# Mutational analysis of a minibinder against a cupin domain-containing protein

The target site posed a problem of mixed chemistry: exposed strand edges and hydrophobic side chains lay among loops carrying both positive and negative charges. A binder had to cover the nonpolar surface while accommodating the polar groups around it. The target was a cupin domain-containing protein from Propionibacteriales, possibly a single domain of it, and the binder was a 72-residue miniprotein. All structures and binding effects described here were predicted by computation, and none was measured experimentally.

Target sequence: MINPHLRTGVRNDRAPAVVTADQLTVETRQSAGATRIAAIHRGMGADRIWLGKVLNDPAYRSVPHHHAGAETGGYVLEGKARIYFGEGYREYYDLDEGDFVQVPPWLPHIECNRSKDARLVWLTARTPDNLVVNLPDVDLPPSEFAS

Starting binder sequence: NNFEGPFESEEEYEERLEELLESYKEGIAEFKELVKEADEAGDEESYKYFKFILKILEKLYKVFKKELEELQ

Predicted starting complex, target first:
């Protein structure tokens, strides 16, 4: 469901829209150690996809989070990454420059910059939009569950 | 706060929170079905995972619903 109060851009169905690289050079910090730069988003009329750059400072480690019903595609444009997931966040994949990752909806995860002295840059797509829900107080359950 | 921005105004936050709650309702319904299917199939690993996600979703749904009510 699209909320009309969140649509600030005018969609032009008769032409593509361009966001140039120099339009993205404005430095923006949205949380400690992470900067998200939206390129394709509702503000420029895109209703079904979010696409942007995500910059992580050296040694950055996110809080645990998920993206609700949104699905994520990430690409390591620059640097070295790690994504933790699973029980106790004990499982992980390492990603290097040029690698891709898909994160399914609802999956709790933590992304990290594996470098202590270089930045990490992601190119990130999220459908239908960018949703981030932080989970600092939620632990993964133990191996046994009540049925 | 759990729902991360940026948000340009309280009105935008309220609108985005309504969207988030609808996403959560859909996710909760989906994971309830996944739990049922895993249980019927005897798939214990999937059952544990889907139950875990469902518990998170139900907990946070209550938190976000309370936040929305306080804005309205």

In the starting model, the binder's N-terminal loop ran along target residues L131 to N134, and its two helices lay across the adjoining surface. Each trial was made from, and compared with, the best design at that point, called the parent sequence. Mutations always refer to the binder.

## 1. E12K+Y24L+F52G

The first trial concerned E12K+Y24L+F52G, which was predicted to hurt binding severely. In the parent sequence, E12 had rested against target L6, Y24 against target H66 and W106, and F52 against target L140. The variant could not be placed reliably on the target. Removing aromatic surface from both helices may have contributed, but the three mutations could not be separated.

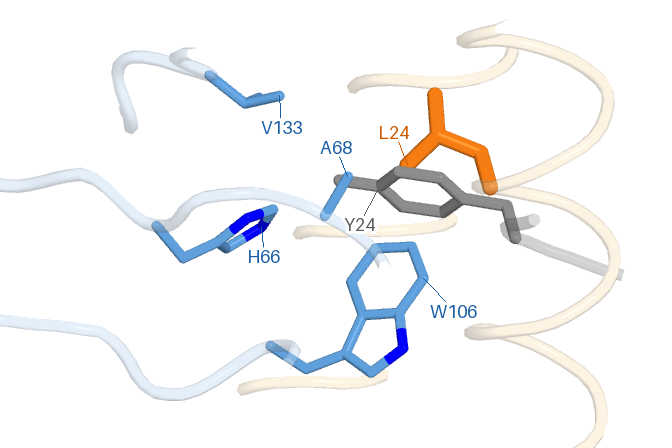
Y24L near target H66, A68, W106 and V133, with the old side chain gray, the new one orange and target residues blue. Throughout, dashed lines are the polar contacts of just the one model drawn; the description keeps to bonds found in a majority of the models.

## 2. R16Y+E19M+Y47F

With R16Y+E19M+Y47F, the expected result was a large loss of binding. In helix 1, R16 had formed a salt bridge with target D129, and E19 another with target R42. Y16 only grazed target V132 and V133, while M19 and F47 made no lasting contact. The binder moved, and its N2 and E4 lost their hydrogen bonds to target N134. Neutral side chains were probably a poor match for this charged patch.

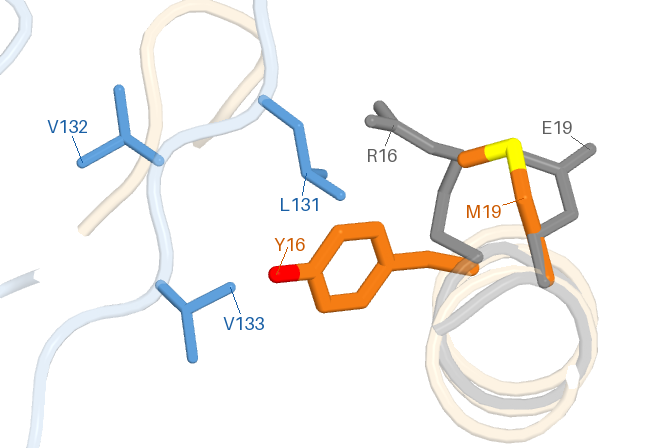
R16Y and E19M near target L131, V132 and V133, with the old binder laid onto the new pose.

## 3. P6E

When P6E was applied, predicted binding weakened sharply. The proline, in the N-terminal loop, had made no stable contact, whereas the glutamate hydrogen-bonded to target T28. However, the pose changed, and binder R16 lost its hydrogen bond to the backbone of target N130. The new contact may have come at the expense of the fit elsewhere.

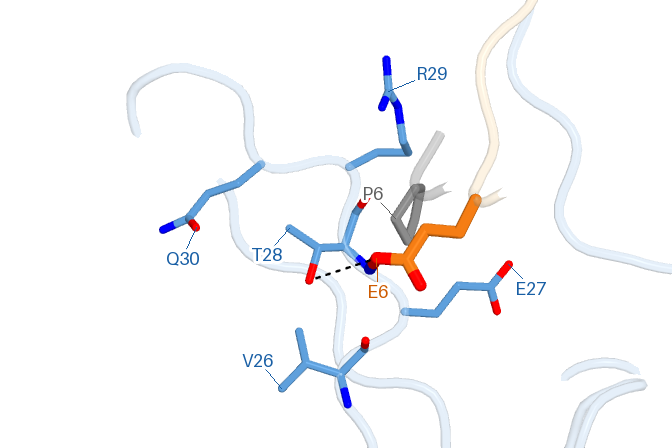
P6E beside target V26, E27, T28, R29 and Q30.

## 4. Y49F+I53L+I56F

The Y49F+I53L+I56F variant was modelled to bind far worse. Along helix 2, F49 still lay against target L107 and L53 against target P108, while position 56 exchanged target V138 for L135. All three side chains remained in hydrophobic contact, so these changes did not explain the size of the loss.

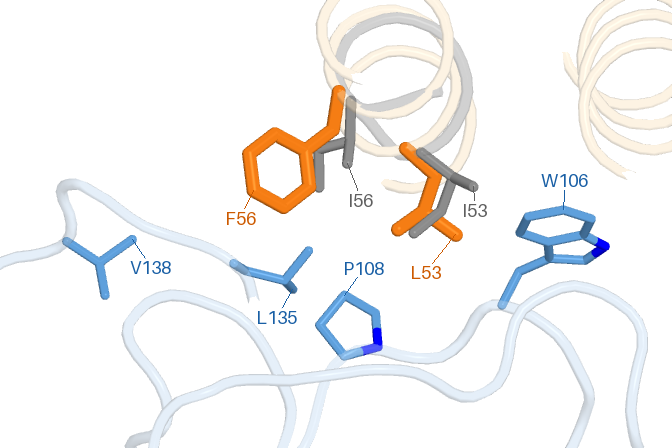
I56F and I53L near target W106, P108, L135 and V138.

## 5. N2E+R16Y+F52W

The next trial concerned N2E+R16Y+F52W, which was predicted to hurt binding greatly. E2 lacked the hydrogen bonds that N2 had made to target N134. Y16 gave up the salt bridge with target D129 and instead contacted target L131 and V132, while W52 left target L140 for G86, E87 and P108. As the binder shifted, its F3 came away from target L131 and its E4 lost backbone pairing with target V132. The loosened N-terminal loop was a plausible cause.

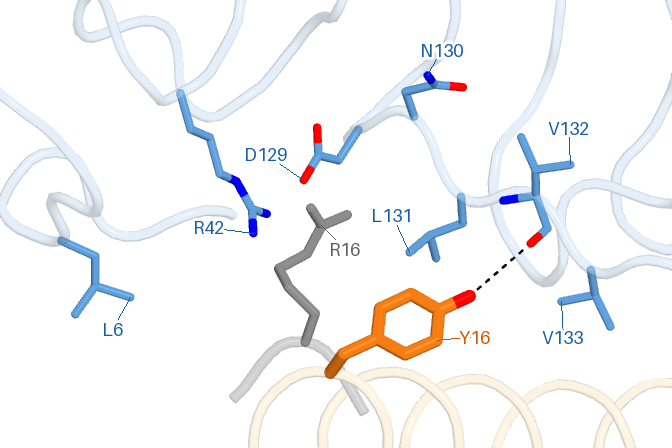
R16Y near target L6, R42, D129, N130, L131, V132 and V133.

## 6. E19I+Y24W+Y49E

Adopting E19I+Y24W+Y49E led to a steep computed loss of binding. I19 could not preserve the salt bridge with target R42, and E49 abandoned target L107, an unsuitable partner for a carboxylate. W24 covered target H66, W106 and V133 but lacked the tyrosine's hydrogen bond to H66. The binder settled differently, with more packing by its N-terminal loop and fewer hydrogen bonds to the target backbone. No single mutation could be held responsible.

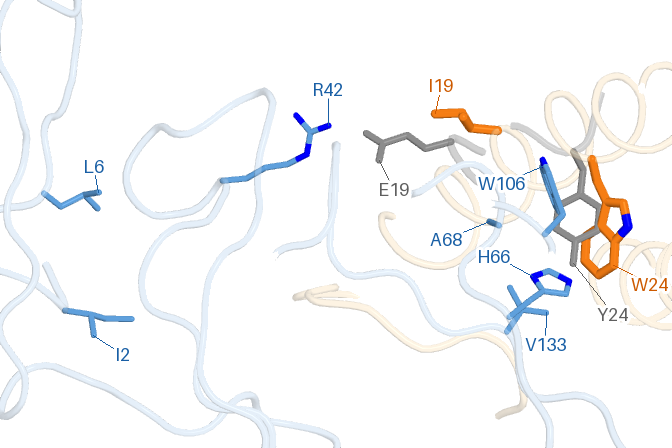
Y24W and E19I near target I2, L6, R42, H66, A68, W106 and V133.

## 7. F31M+I53L+L60F

When F31M+I53L+L60F was introduced, the modelled interaction weakened. M31 scarcely reached target W106, against which the phenylalanine had packed, and position 53 moved from target P108 to L107. L60 had only brushed target V133 and L135, whereas F60 spread across target L135, P136 and D137. The pose changed, and binder N2 and E4 lost their backbone pairing with the target. The added bulk may have displaced the binder from the strand edge.

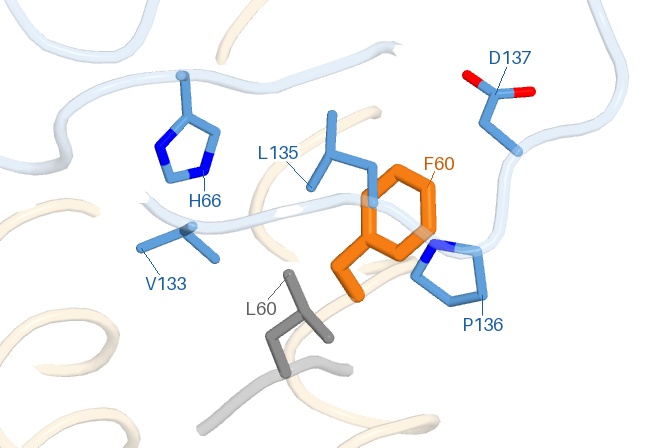
L60F near target H66, V133, L135, P136 and D137.

## 8. L20R

For the L20R variant, predicted binding was far worse. L20, in helix 1, had packed against target V133, and with arginine there no dependable binding pose emerged. A long, charged side chain was probably hard to accommodate against a valine, which offered no compensation for its loss of water.

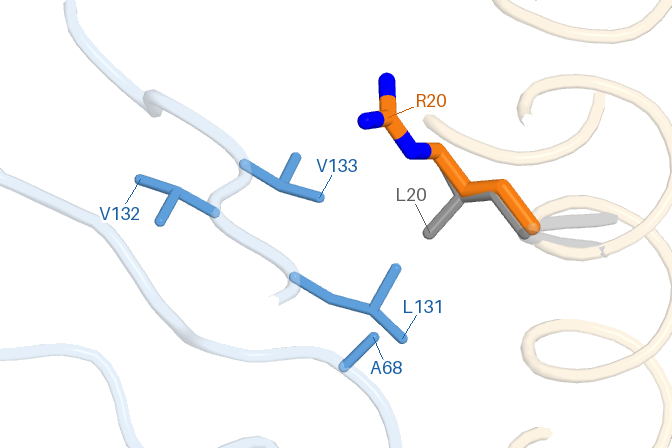
L20R near target A68, L131, V132 and V133, with the variant laid onto the earlier design's pose.

## 9. Y24L

This trial examined Y24L alone, which was predicted to hurt binding substantially. The leucine still touched target W106 but lost both the packing and the hydrogen bond that the tyrosine had made with target H66. The binder shifted and lost hydrogen bonds from its N2 and R16. Either the ring or its hydroxyl could have been the important missing feature.

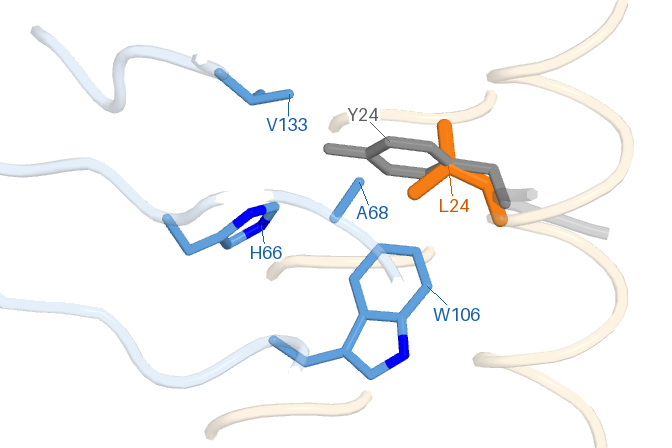
Y24L among target H66, A68, W106 and V133.

## 10. E15F+R16L+K48M

With E15F+R16L+K48M, the expected result was a major loss of binding. F15 did not retain the glutamate's contacts with target N3 and L6. L16 lost the links to target D129 and N130 and barely reached target R42, and the pose moved. Position 48 made no steady contact before or after, so the helix 1 mutations were the likelier cause.

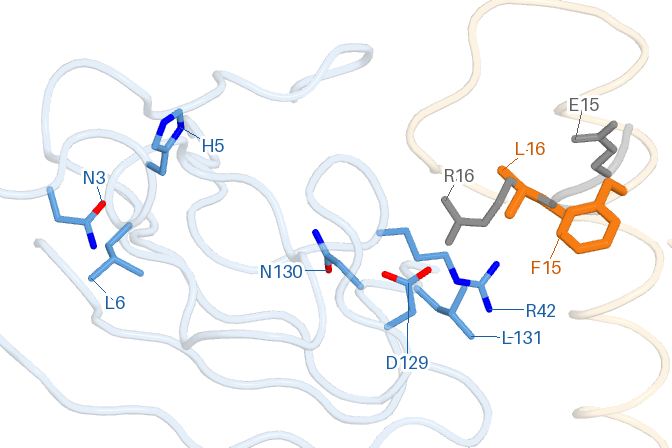
R16L and E15F near target N3, H5, L6, R42, D129, N130 and L131.

## 11. Y24F

When Y24F was applied, predicted binding remained about the same, and the mutation was not carried forward. The phenylalanine lost contact with target H66, including the hydrogen bond, but packed against target W106 and V133. Set beside Y24L, this suggested that the aromatic ring mattered more than the hydroxyl.

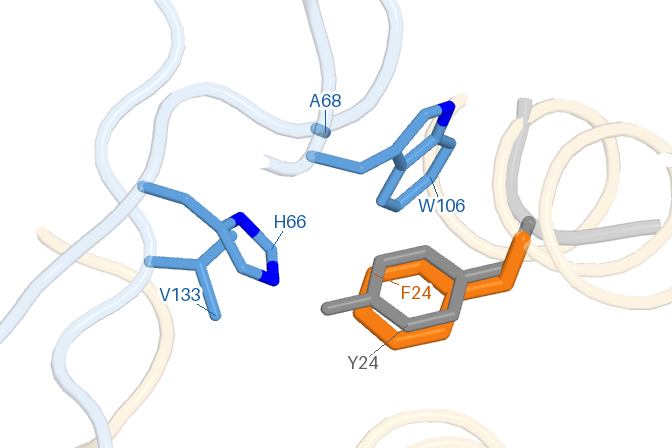
Y24F among target H66, A68, W106 and V133.

## 12. R16M

The R16M variant was computed to bind far worse. Methionine retained a long, flexible chain but lacked the guanidinium group suited to target D129 and the N130 backbone, and no reliable pose was obtained. The arginine's polar interactions therefore appeared to outweigh any repulsion from nearby target R42, consistent with the earlier variants containing R16Y or R16L.

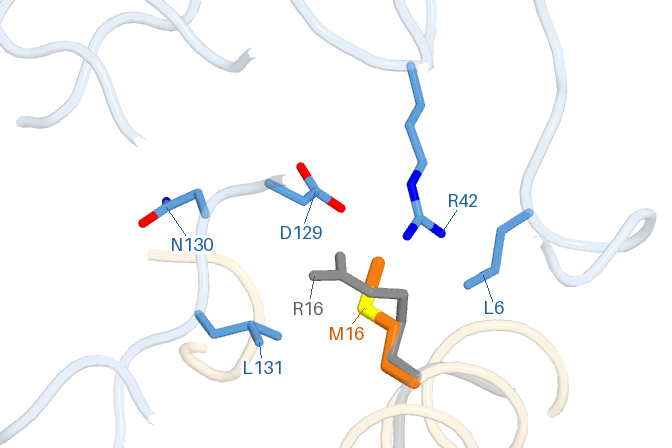
R16M near target L6, R42, D129, N130 and L131, with the variant laid onto the earlier design's pose.

## 13. G5V+P6E+F52W

The next trial concerned G5V+P6E+F52W, which was predicted to help binding and became the parent sequence. Binder positions 5 and 6 had made no stable contacts. V5 now skimmed target R29, N130 and L131, and E6 hydrogen-bonded to target T28 and R29 despite the like charge of target E27. W52 left target L140 to cover G86, E87, Y89 and P108, a surface that seemed to suit the broad indole.

Binder R16 lost its hydrogen bond to target N130, as it had with P6E alone, so that loss could not by itself explain the earlier result. F52W had also appeared in a poorer variant. The gain could be assigned only to the combination.

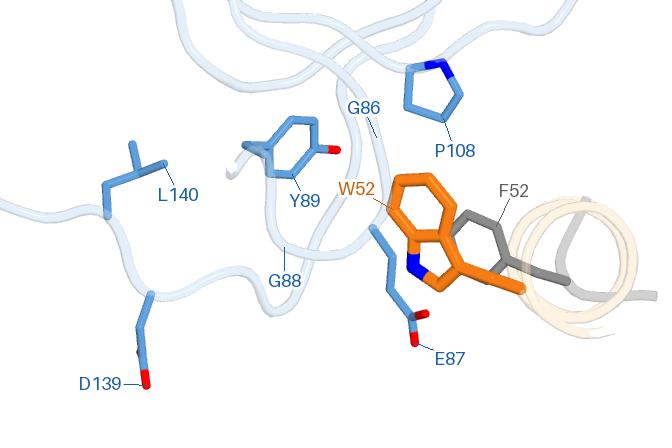
F52W near target G86, E87, G88, Y89, P108, D139 and L140.

## 14. Y49L

Adopting Y49L produced a modelled improvement in binding, and the mutation was kept. In the new parent sequence, Y49 had made only glancing contact with target G86 and L107. The leucine packed against target G86, and binder L60 gained contact with target V133. A smaller nonpolar side chain may have let helix 2 sit closer now that W52 occupied the neighboring surface.

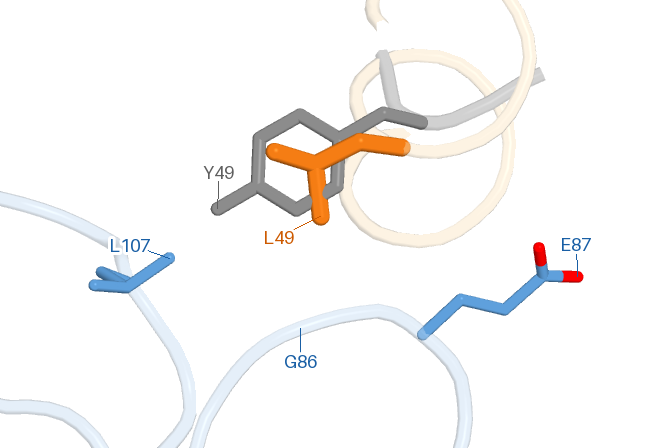
Y49L near target G86, E87 and L107.

## 15. E12N

When E12N was introduced, predicted binding weakened. Neither side chain made a stable target contact in this background. Nevertheless, the binder moved: its F3 left target L131 for L135 and P136, and its E4 replaced N2 in backbone pairing with target N134. The local contacts did not explain why removing this helix 1 charge rearranged the loop.

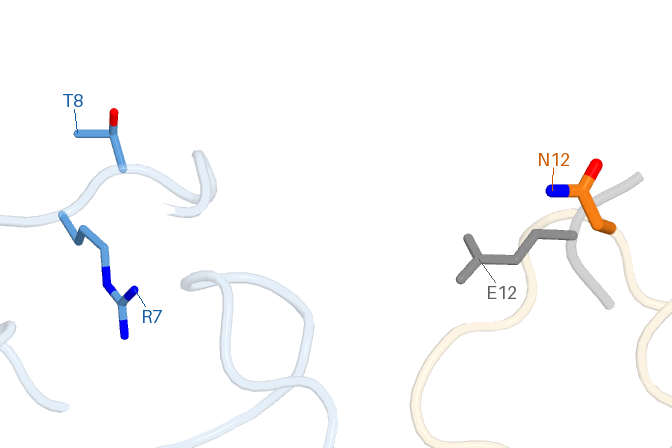
E12N near target R7 and T8.

## 16. N1S+K48R+L60D

The N1S+K48R+L60D variant was predicted to bind better and became the parent sequence. K48 had barely reached target E87, whereas R48 formed a salt bridge with it, although near the like charge of target R90. D60 traded packing against target V133 and L135 for a hydrogen bond to target H66, against which binder Y24 and L57 no longer packed. S1 lost a marginal contact with target N134. The new polar pairings plausibly drove the gain, but neither was tested alone.

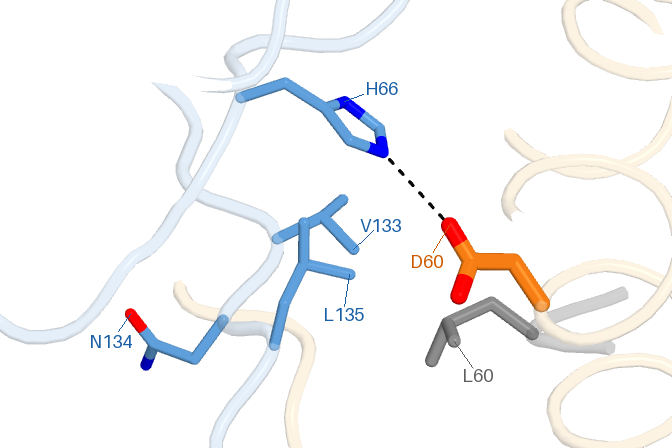
L60D near target H66, V133, N134 and L135.

## 17. E4D+R16Y+F64Q

This trial examined E4D+R16Y+F64Q, which was predicted to hurt binding severely and was not retained. The shorter D4 kept the salt bridge with target R36 but lost the contacts with target V132 and N134. Y16 exchanged the salt bridge with target D129 for packing against target L131, and the polar Q64 no longer contacted target V133. The binder shifted, probably because several anchors were weakened together.

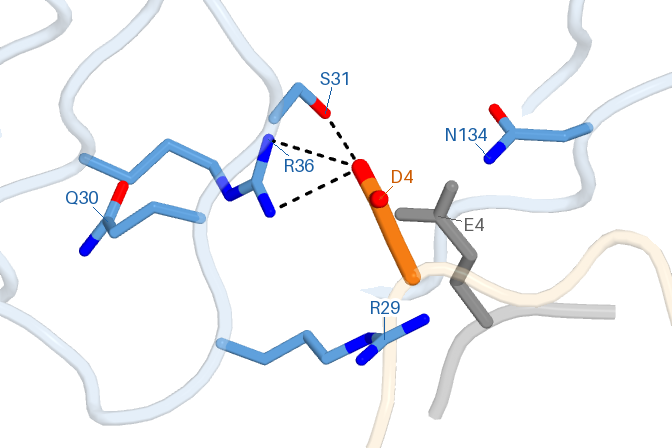
E4D near target R29, Q30, S31, R36 and N134, with the old binder laid onto the new pose.

## The resulting design

The best design came from trial 16 and carried N1S+G5V+P6E+K48R+Y49L+F52W+L60D. It was predicted to bind far better than the starting sequence, with a confidently modelled interface.

Final binder sequence: SNFEVEFESEEEYEERLEELLESYKEGIAEFKELVKEADEAGDEESYRLFKWILKILEKDYKVFKKELEELQ

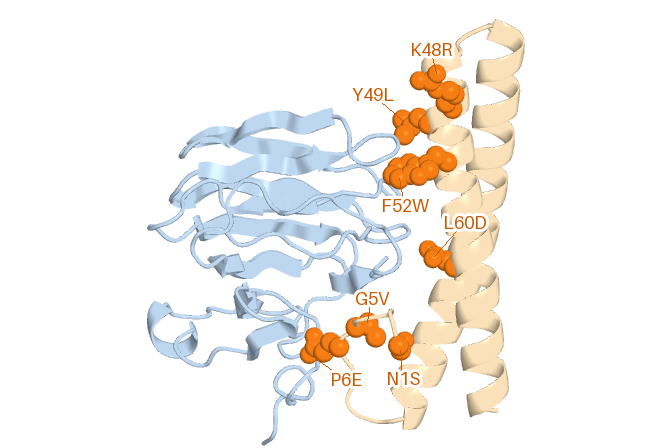
The whole final complex, with the target pale blue, the binder pale orange and side chains that differ from the start as orange spheres.

## What the predictions favored

The predictions favored an N-terminal loop paired with the target's strand edge. Binder N2 and E4 made backbone hydrogen bonds to target N134 and V132, F3 covered target L131, and E4 formed a salt bridge with target R36. Binder V5 and E6 arrived with an improvement but were not among the final model's steady contacts.

In helix 1, the preferred residues were arginine at position 16, opposite target D129, a nonpolar leucine at 20, and tyrosine or phenylalanine at 24, against target W106. Binder F31 and L57 also covered that tryptophan.

In helix 2, the favored arrangement placed a compact leucine at 49 and a broad tryptophan at 52 against the target loop around G86. Hydrophobic I53, I56 and F64 met target P108, L135 and V133, respectively. Polar residues completed the face, with binder R48, K59 and D60 pairing with target E87, D137 and H66. Most of these assignments rested on modelled contacts or grouped mutations.

Single mutations argued against methionine at 16, arginine at 20, leucine at 24, asparagine at 12, and glutamate at 6 on its own. More generally, the predictions disfavored replacing the charged residues of helix 1 with hydrophobic ones, and added contacts seldom helped when they came with a displaced binder.